# An antibody Fv against Cas2

The target is the CRISPR-associated endoribonuclease Cas2 from Ectothiorhodospiraceae.

Target sequence: MQTFIIGYDISGNRARRRAMKALEAYGTRVQRSVFEIHVRGEAQLRDLLARLREELAEEEGADLRAWRLTEEGRRQSATLSGEPLSPLPAVIIL

Starting Fv, numbered sequentially along each chain: VH: EVQLQQSGAELVRPGSSVKISCKGSGYNFISLNMNWVKQRPGQGLEWIGQIMILFDLINYNGKFKGKATLTADKSSSTAYMQLSSLTSEDSAVYFCASSKDFLSEILEFWGQGTSVTVSS VL: DIVLTQSPASLTVSLGQRATISCRASESVQLRTRIYMHWYQQKPGQPPKLLIYRASRLESGIPARFSGSGSRTDFTLTINPVEADDVATYYCQQSRKLPYTFGGGTKLEIK

This is the structural model for those sequences.
Amino acid sequence: MQTFIIGYDISGNRARRRAMKALEAYGTRVQRSVFEIHVRGEAQLRDLLARLREELAEEEGADLRAWRLTEEGRRQSATLSGEPLSPLPAVIIL
Amino acid sequence: EVQLQQSGAELVRPGSSVKISCKGSGYNFISLNMNWVKQRPGQGLEWIGQIMILFDLINYNGKFKGKATLTADKSSSTAYMQLSSLTSEDSAVYFCASSKDFLSEILEFWGQGTSVTVSS
Amino acid sequence: DIVLTQSPASLTVSLGQRATISCRASESVQLRTRIYMHWYQQKPGQPPKLLIYRASRLESGIPARFSGSGSRTDFTLTINPVEADDVATYYCQQSRKLPYTFGGGTKLEIK
């Protein structure tokens, strides 16, 4: 499972809403323009990237940034409230 | 500006493997989508696949699955393509080519090419 | 796979004249207003060089005598006026769907 912090600056309202919808499929909006994204495998990652490329295809000057967050880095992160970062998706251990 | 420097020419035997390198500089290597393109002598261009380095995600042209293996070493800013089970059909010039960012699909920057000759 | 068919396969023109190269895609390479068709120039012993991206946008450093047009499935590269330095093979390439594909190429010569 890969975790990314995605921040964006998208001027067009339609493009921004569509990009947000793509991000909501794989994560949680943690700030106004910031998502924490969890993808379990390559299929989810390909779907997310294809959707973002297509939703931003017509948007001039859009900016999107991705910070790759290791499990250790995530565990060593904090919020001002003292709550942890967004919970990881449920995992079935067999 | 992105600059791509490829490894030198290779003369190899049928059935062996070869690994070609493509070193990127002048930009953040991790943000590049590195593509590989084949050109046989006197012929056109074939897209082999890409590695989206930030995401550790590899997309292959189905024609090259099992033939080509794409990797990247982030610490050395170098992408690699390994060709296995070489035949005369693999004799070609191989180019690396990159976009300028991790969402771009445009093959804007190109390496100088690496010639691979497969002969007995 | 999206098949790109270039015509003509080779073209001979006089210096100062117009050269026109066609590329037809087996399915649309356009999503709404964004077009995923690109043009490259290749000289012997050199890598391809990007000329035109997204059908009509001129890459930095490319002379304005190169232009591109078209939409959906039908695309044109125009060189006007043709100069001696333009002797090369020209390729169209689509990035709308994986695998990316190239046209068969058009060899430009000057008589």

Every structure here is computed, so each effect on binding is a prediction rather than a measurement.

## CDR-H3, CDR-H2 and the VL loops

Our template, the best design so far, begins as the starting Fv. Its VH Phe102 rests against target Leu64. Does changing Phe102 to Arg gain or lose affinity?

Prediction: It loses a great deal. The variant cannot be placed reliably on the target, probably because a charged side chain suits this hydrophobic spot poorly.

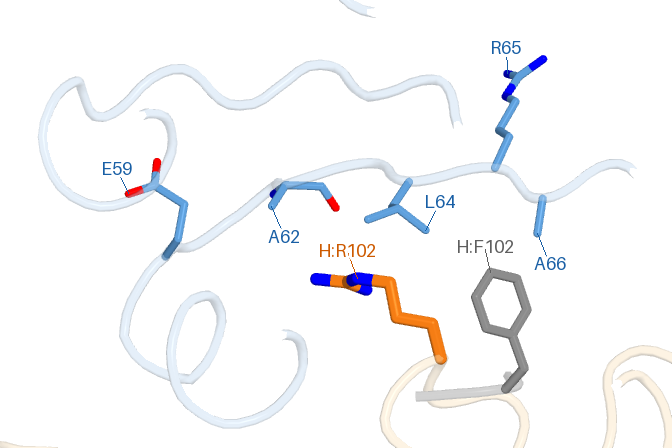
VH Phe102 to Arg, overlaid on the template's pose near target Leu64, with the old side chain gray, the new one orange and target residues blue. These views use one predicted model apiece and draw its polar contacts as dashes; the description keeps to bonds found in a majority of the models.

VL Arg96 has no lasting target contact. Does Arg96 to His improve complementarity?

Prediction: No, binding is essentially unchanged. Histidine makes no lasting contact either, and VL Arg34 slips off target Ala57 at no apparent cost.

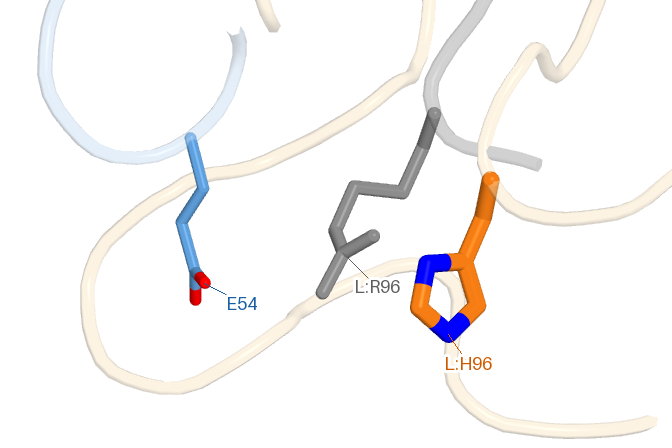
VL Arg96 to His, with target Glu54.

VH Asp56 forms a salt bridge with target Arg68, while VL Arg57 holds nothing steadily. Do VH Asp56 to Tyr and VL Arg57 to His give the target a stronger partner?

Prediction: No, a weaker one. Neither new residue engages the target. The lost salt bridge is the likeliest cause, though the changes are not tested separately.

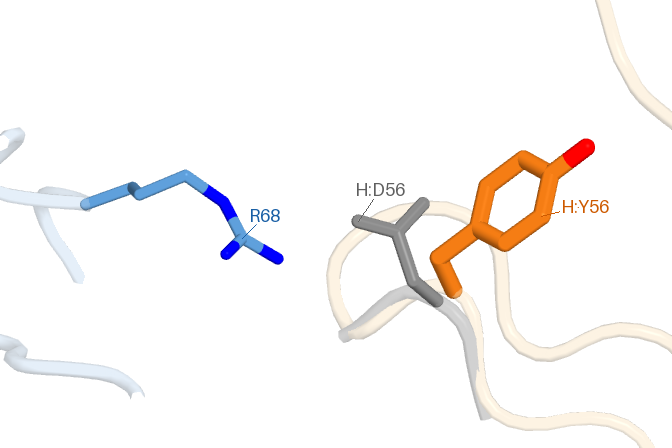
VH Asp56 to Tyr, with target Arg68.

Neither VL Tyr36 nor VL Arg57 keeps hold of the target. With Tyr36 to Asp and Arg57 to Ser, is binding better or worse?

Prediction: About the same. Both positions remain uninvolved. VL Thr33 gains a hydrogen bond to target Glu58, and VL Arg34 meets the like-charged target Arg53, perhaps offsetting it.

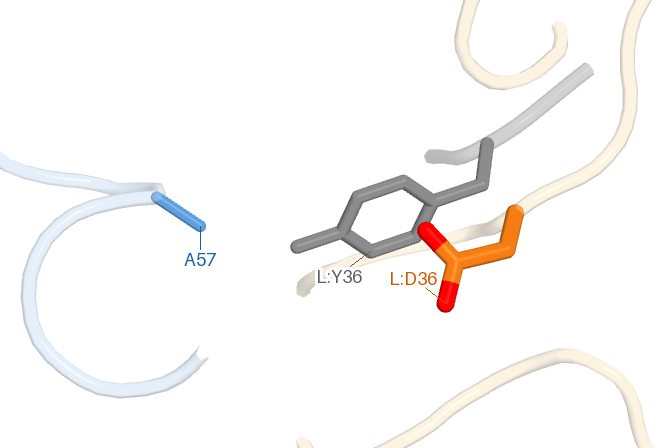
VL Tyr36 to Asp, with target Ala57.

Return to VH Phe102, against target Leu64. What does Phe102 to Val, together with Ser at the uninvolved VL Arg57, do to affinity?

Prediction: It lowers it sharply, leaving no dependable model of the complex. Ser57 was tolerated in the previous variant, so suspicion falls on valine. With both Arg and Val faring badly, position 102 seems to need bulk as well as hydrophobicity.

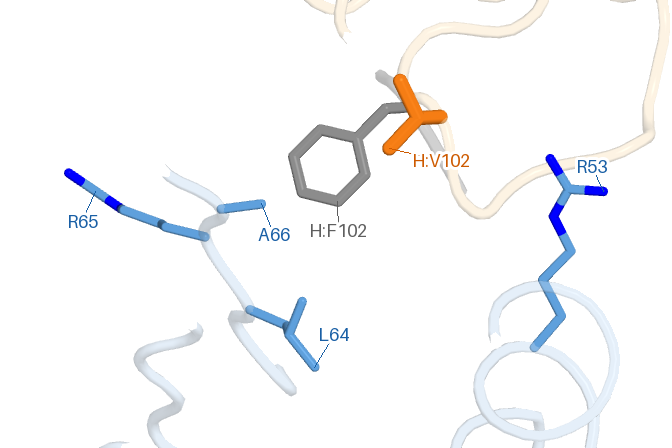
VH Phe102 to Val, with target Arg53, Leu64, Arg65 and Ala66.

VL Thr33 only grazes target Glu58, and VL Tyr36 has no regular partner. Does the variant with Thr33 to Gly and Tyr36 to Arg gain or lose affinity?

Prediction: Neither. Gly33 holds nothing, Arg36 forms a salt bridge with target Glu54, and VL Arg54 replaces VL Arg34 against target Ala57. An added salt bridge need not pay, perhaps because both charges must shed water.

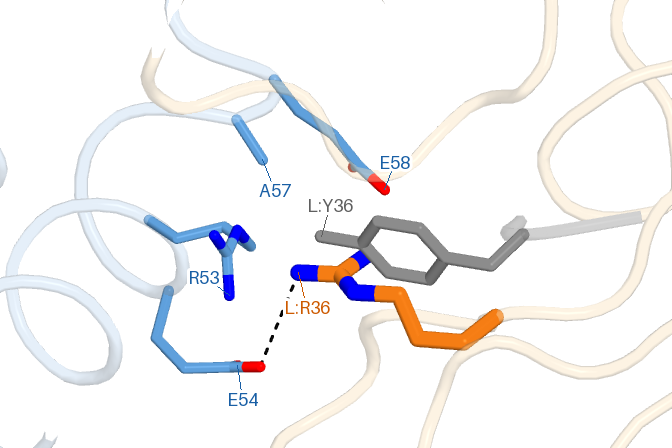
VL Tyr36 to Arg, with target Arg53, Glu54, Ala57 and Glu58.

## Around target Arg46, Glu54 and Ala57

VH Asn59 hydrogen-bonds to target Arg46, while VH Leu32 lacks a steady contact. Do Leu32 to Lys and Asn59 to Asp improve complementarity?

Prediction: Yes, binding improves, and this variant becomes the template. Asp59 forms a salt bridge with Arg46, while Lys32 stays unengaged. Backbone hydrogen bonds from VH Phe55 to target Gln2 and VH Leu103 to target Arg53 disappear. The charge pairing may help, but neither change can claim the credit alone.

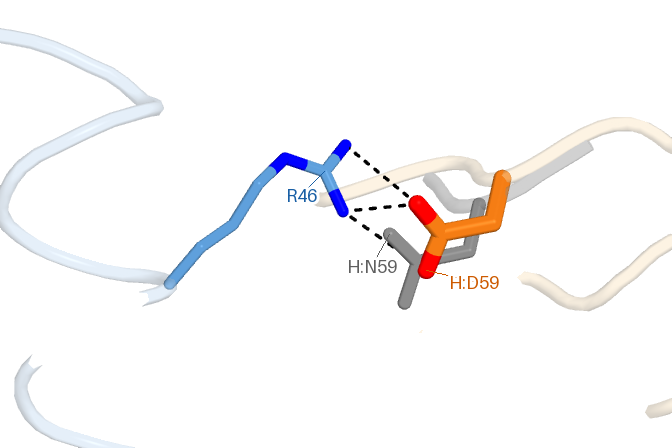
VH Asn59 to Asp, with target Arg46.

VL Leu31 lies against target Glu54. Does Leu31 to Phe make a stronger partner?

Prediction: No, an equivalent one. The ring touches the same glutamate and finds nothing more, so its extra surface seems to go unused.

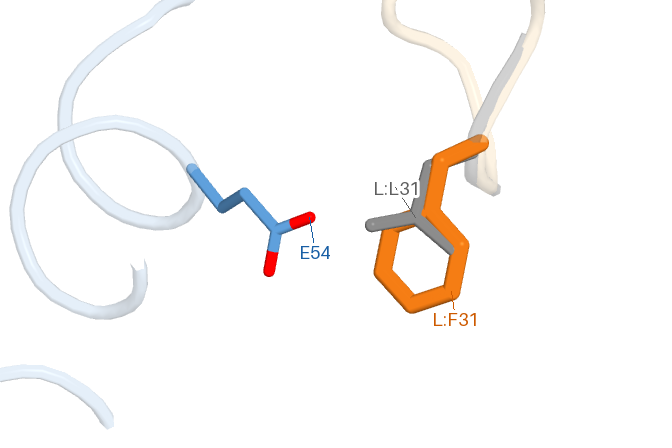
VL Leu31 to Phe, with target Glu54.

In this template, VH Leu54 makes a backbone hydrogen bond to target Arg68, and VH Leu103 nestles against target Leu49 and Leu52. VL Arg54 touches target Ala57 and hydrogen-bonds to its backbone. Is binding better or worse with VH Leu54 to Arg, VH Leu103 to Tyr and VL Arg54 to Lys?

Prediction: Far worse, with no trustworthy placement on the target. The new arginine might repel Arg68, or tyrosine might crowd the leucines; this variant cannot tell us which change matters.

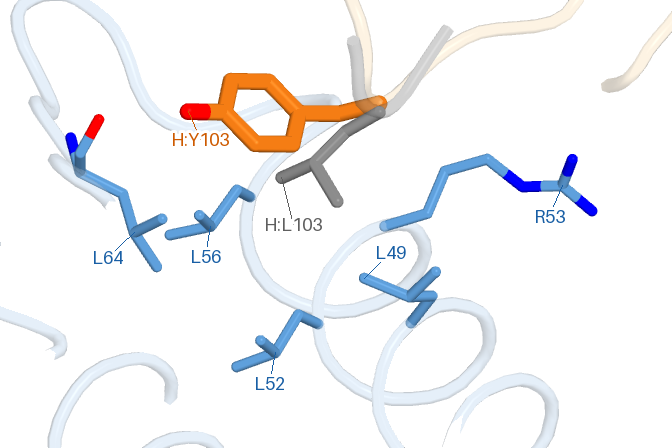
VH Leu103 to Tyr, overlaid on the template's pose near target Leu49, Leu52, Arg53, Leu56 and Leu64.

Now take VL Arg54, beside target Ala57, by itself. What does Arg54 to Lys do to affinity?

Prediction: It leaves it about unchanged. Lysine gives up the packing but keeps the hydrogen bond to Ala57's backbone. The previous loss therefore probably comes from one or both VH changes.

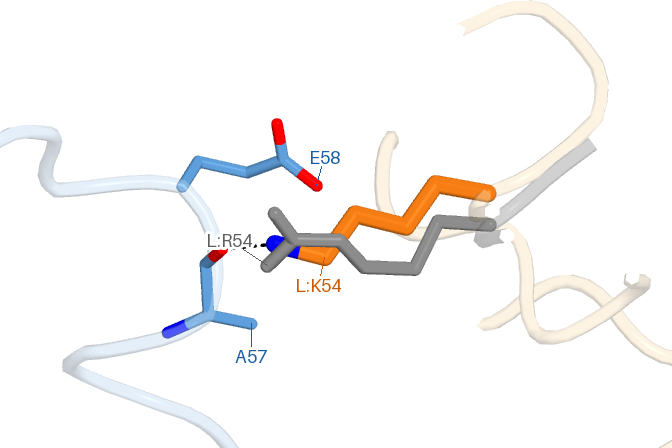
VL Arg54 to Lys, with target Ala57 and Glu58.

Target Arg46 bonds to the backbone of VH Ile58 and pairs with VH Asp59, while VL Arg54 holds target Ala57. Do VH Ile58 to Asp, VH Asp59 to Leu and VL Arg54 to Tyr gain or lose affinity?

Prediction: They lose affinity. Asp58 keeps the backbone bond but sits near the like-charged target Glu42. Leu59 merely leans on Arg46, and Tyr54 just brushes Ala57. At target Glu58, VL Thr33 and Arg34 gain contacts while VL Arg57 loses a salt bridge. Repulsion and lost polar bonds plausibly share the blame.

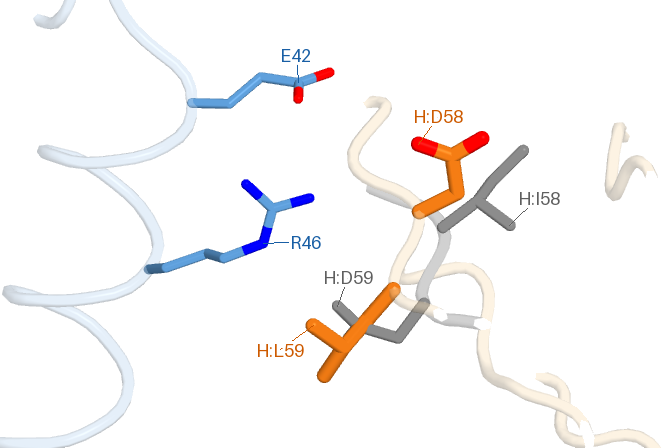
VH Ile58 to Asp and Asp59 to Leu, with target Glu42 and Arg46.

## CDR-H2 against the target's helix and strands

VH Leu54 offers only its backbone bond to target Arg68. Does Leu54 to Ile improve complementarity?

Prediction: No, binding worsens. Isoleucine keeps that bond and even touches target Ala66, so contacts do not explain the loss. Branching close to the backbone may strain the loop.

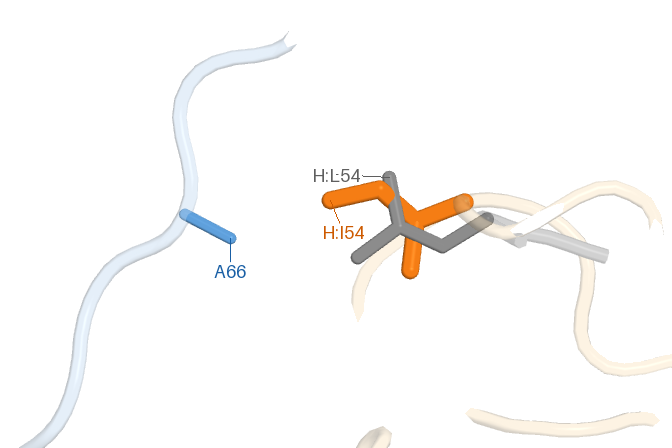
VH Leu54 to Ile, with target Ala66.

VH Leu57 sits against target Glu42, Leu45 and Arg46. Does Leu57 to Ile give a stronger partner?

Prediction: No, an equivalent one. All the same neighbors remain, suggesting that this helical surface accepts either shape.

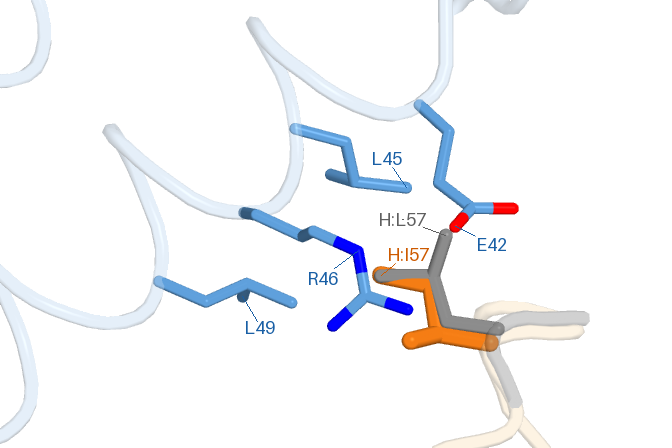
VH Leu57 to Ile, with target Glu42, Leu45, Arg46 and Leu49.

Consider VH Leu54 again, with its backbone bond to target Arg68. Is binding better or worse with Leu54 to Phe?

Prediction: Better, and this becomes the template. The bond survives, and the ring meets target Phe4 and Ala66. A longer, flat side chain apparently reaches hydrophobic surface that Leu and Ile miss.

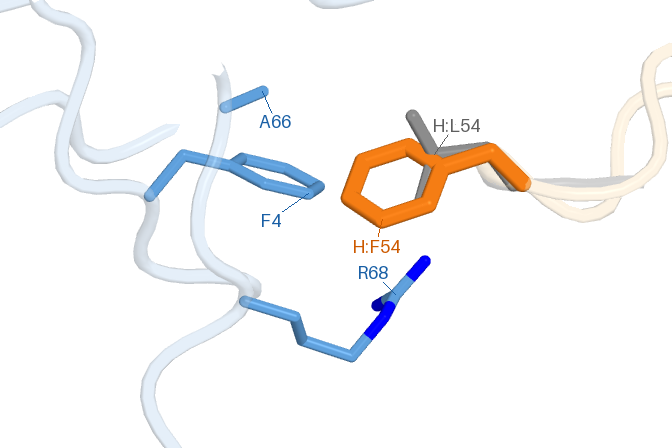
VH Leu54 to Phe, with target Phe4, Ala66 and Arg68.

VH Phe55 contacts target Phe4, Leu45 and Leu49, and VH Leu57 contacts target Glu42, Leu45 and Arg46. VL Arg57 now pairs with target Glu58 and Glu60. What do VH Phe55 to Pro, VH Leu57 to Tyr and VL Arg57 to Met do to affinity?

Prediction: They lower it greatly, and the Fv shifts on the target. Pro55 loses Phe4, Tyr57 trades Leu45 for target Ala43, and Met57 holds nothing. VH Phe54 and Asp56 both lose their bonds to target Arg68. Proline may distort the loop, though its effect is not isolated.

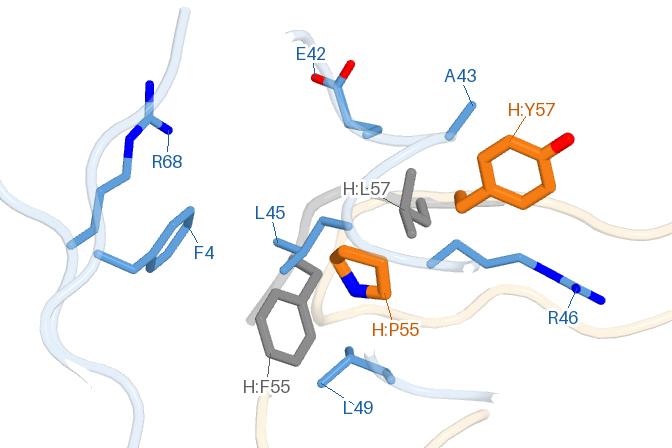
VH Phe55 to Pro and Leu57 to Tyr, with target Phe4, Glu42, Leu45, Arg46, Leu49 and Arg68.

VH Ile30 has no lasting contact, VH Asp59 pairs with target Arg46, and VL Arg57 pairs with target Glu58 and Glu60. Do VH Ile30 to Leu, VH Asp59 to Asn and VL Arg57 to Tyr gain or lose affinity?

Prediction: They gain affinity, and all three enter the template. Asn59 hydrogen-bonds to Arg46, while Leu30 and Tyr57 stay unengaged. VH Lys100 and Asp101 reach Glu58, although Asp101 shares its charge. VH Leu103 leaves target Leu49, and VL Arg34 releases target Glu55. The contacts offer no clear explanation, but the surrendered salt bridges appear dispensable.

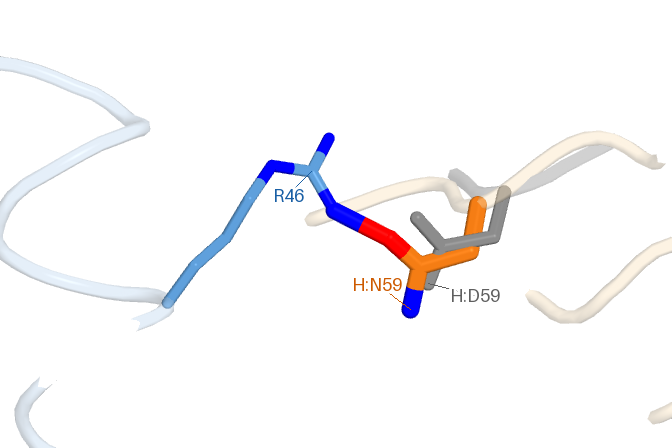
VH Asp59 to Asn, with target Arg46.

VH Phe54 now touches target Phe4, Ala66, Trp67 and Arg68. VH Ile58 bonds through its backbone to target Arg46, and VH Glu105 pairs with target Arg53 near the like-charged target Glu58. Do Phe54 to Tyr, Ile58 to Tyr and Glu105 to Tyr improve complementarity?

Prediction: No, binding worsens. Tyr54 adds hydrogen bonds to the backbone of Ala66 and Arg68 but loses packing against Trp67 and Arg68. Tyr58 keeps its backbone bond. Tyr105 trades the salt bridge for a hydrogen bond, and Arg53 gains VH Leu103's backbone while losing VL Tyr100. The new bonds may not repay the lost packing and charge pairing.

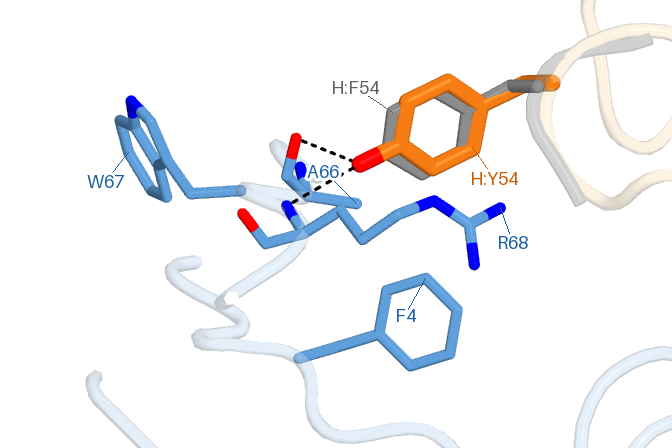
VH Phe54 to Tyr, with target Phe4, Ala66, Trp67 and Arg68.

## What this target wants

The best design carries VH Ile30 to Leu, Leu32 to Lys and Leu54 to Phe, plus VL Arg57 to Tyr, with VH Asn59 restored. It is predicted to bind far better than the start, through a confidently modeled interface.

Final Fv: VH: EVQLQQSGAELVRPGSSVKISCKGSGYNFLSKNMNWVKQRPGQGLEWIGQIMIFFDLINYNGKFKGKATLTADKSSSTAYMQLSSLTSEDSAVYFCASSKDFLSEILEFWGQGTSVTVSS VL: DIVLTQSPASLTVSLGQRATISCRASESVQLRTRIYMHWYQQKPGQPPKLLIYRASYLESGIPARFSGSGSRTDFTLTINPVEADDVATYYCQQSRKLPYTFGGGTKLEIK

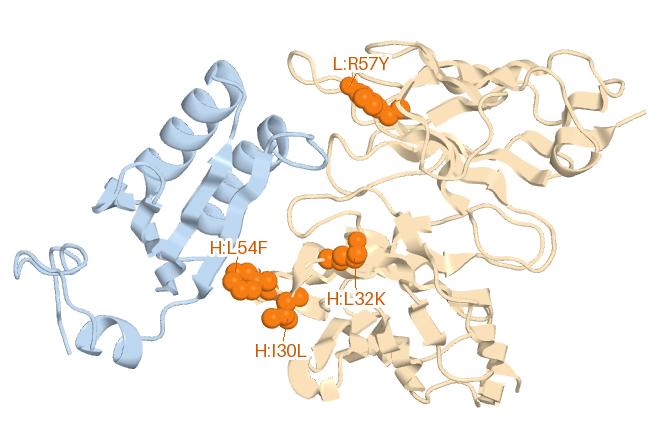
The final complex, with the target pale blue, the binder pale orange and side chains that differ from the start as orange spheres.

The predictions favor large hydrophobic side chains at the core: VH Phe54 against the target's strands, VH Phe55 against target Phe4, Leu45 and Leu49, and VH Phe102 against target Leu64. Leucine suits VH 103, and either Leu or Ile suits VH 57.

Around this core, they favor keeping VH Asp56 and Glu105 opposite target Arg68 and Arg53, and Asn or Asp at VH 59 for target Arg46. VL Arg32, Arg34 and Arg54 meet the target's acidic stretch from Glu54 to Glu59, though no change confined to VL improves predicted binding.

They disfavor Arg or Val at VH 102 and Ile at VH 54. On evidence from combined changes, they also caution against Arg or Tyr at VH 54, Pro at VH 55, Tyr at VH 103 and an acid at VH 58, beside target Glu42.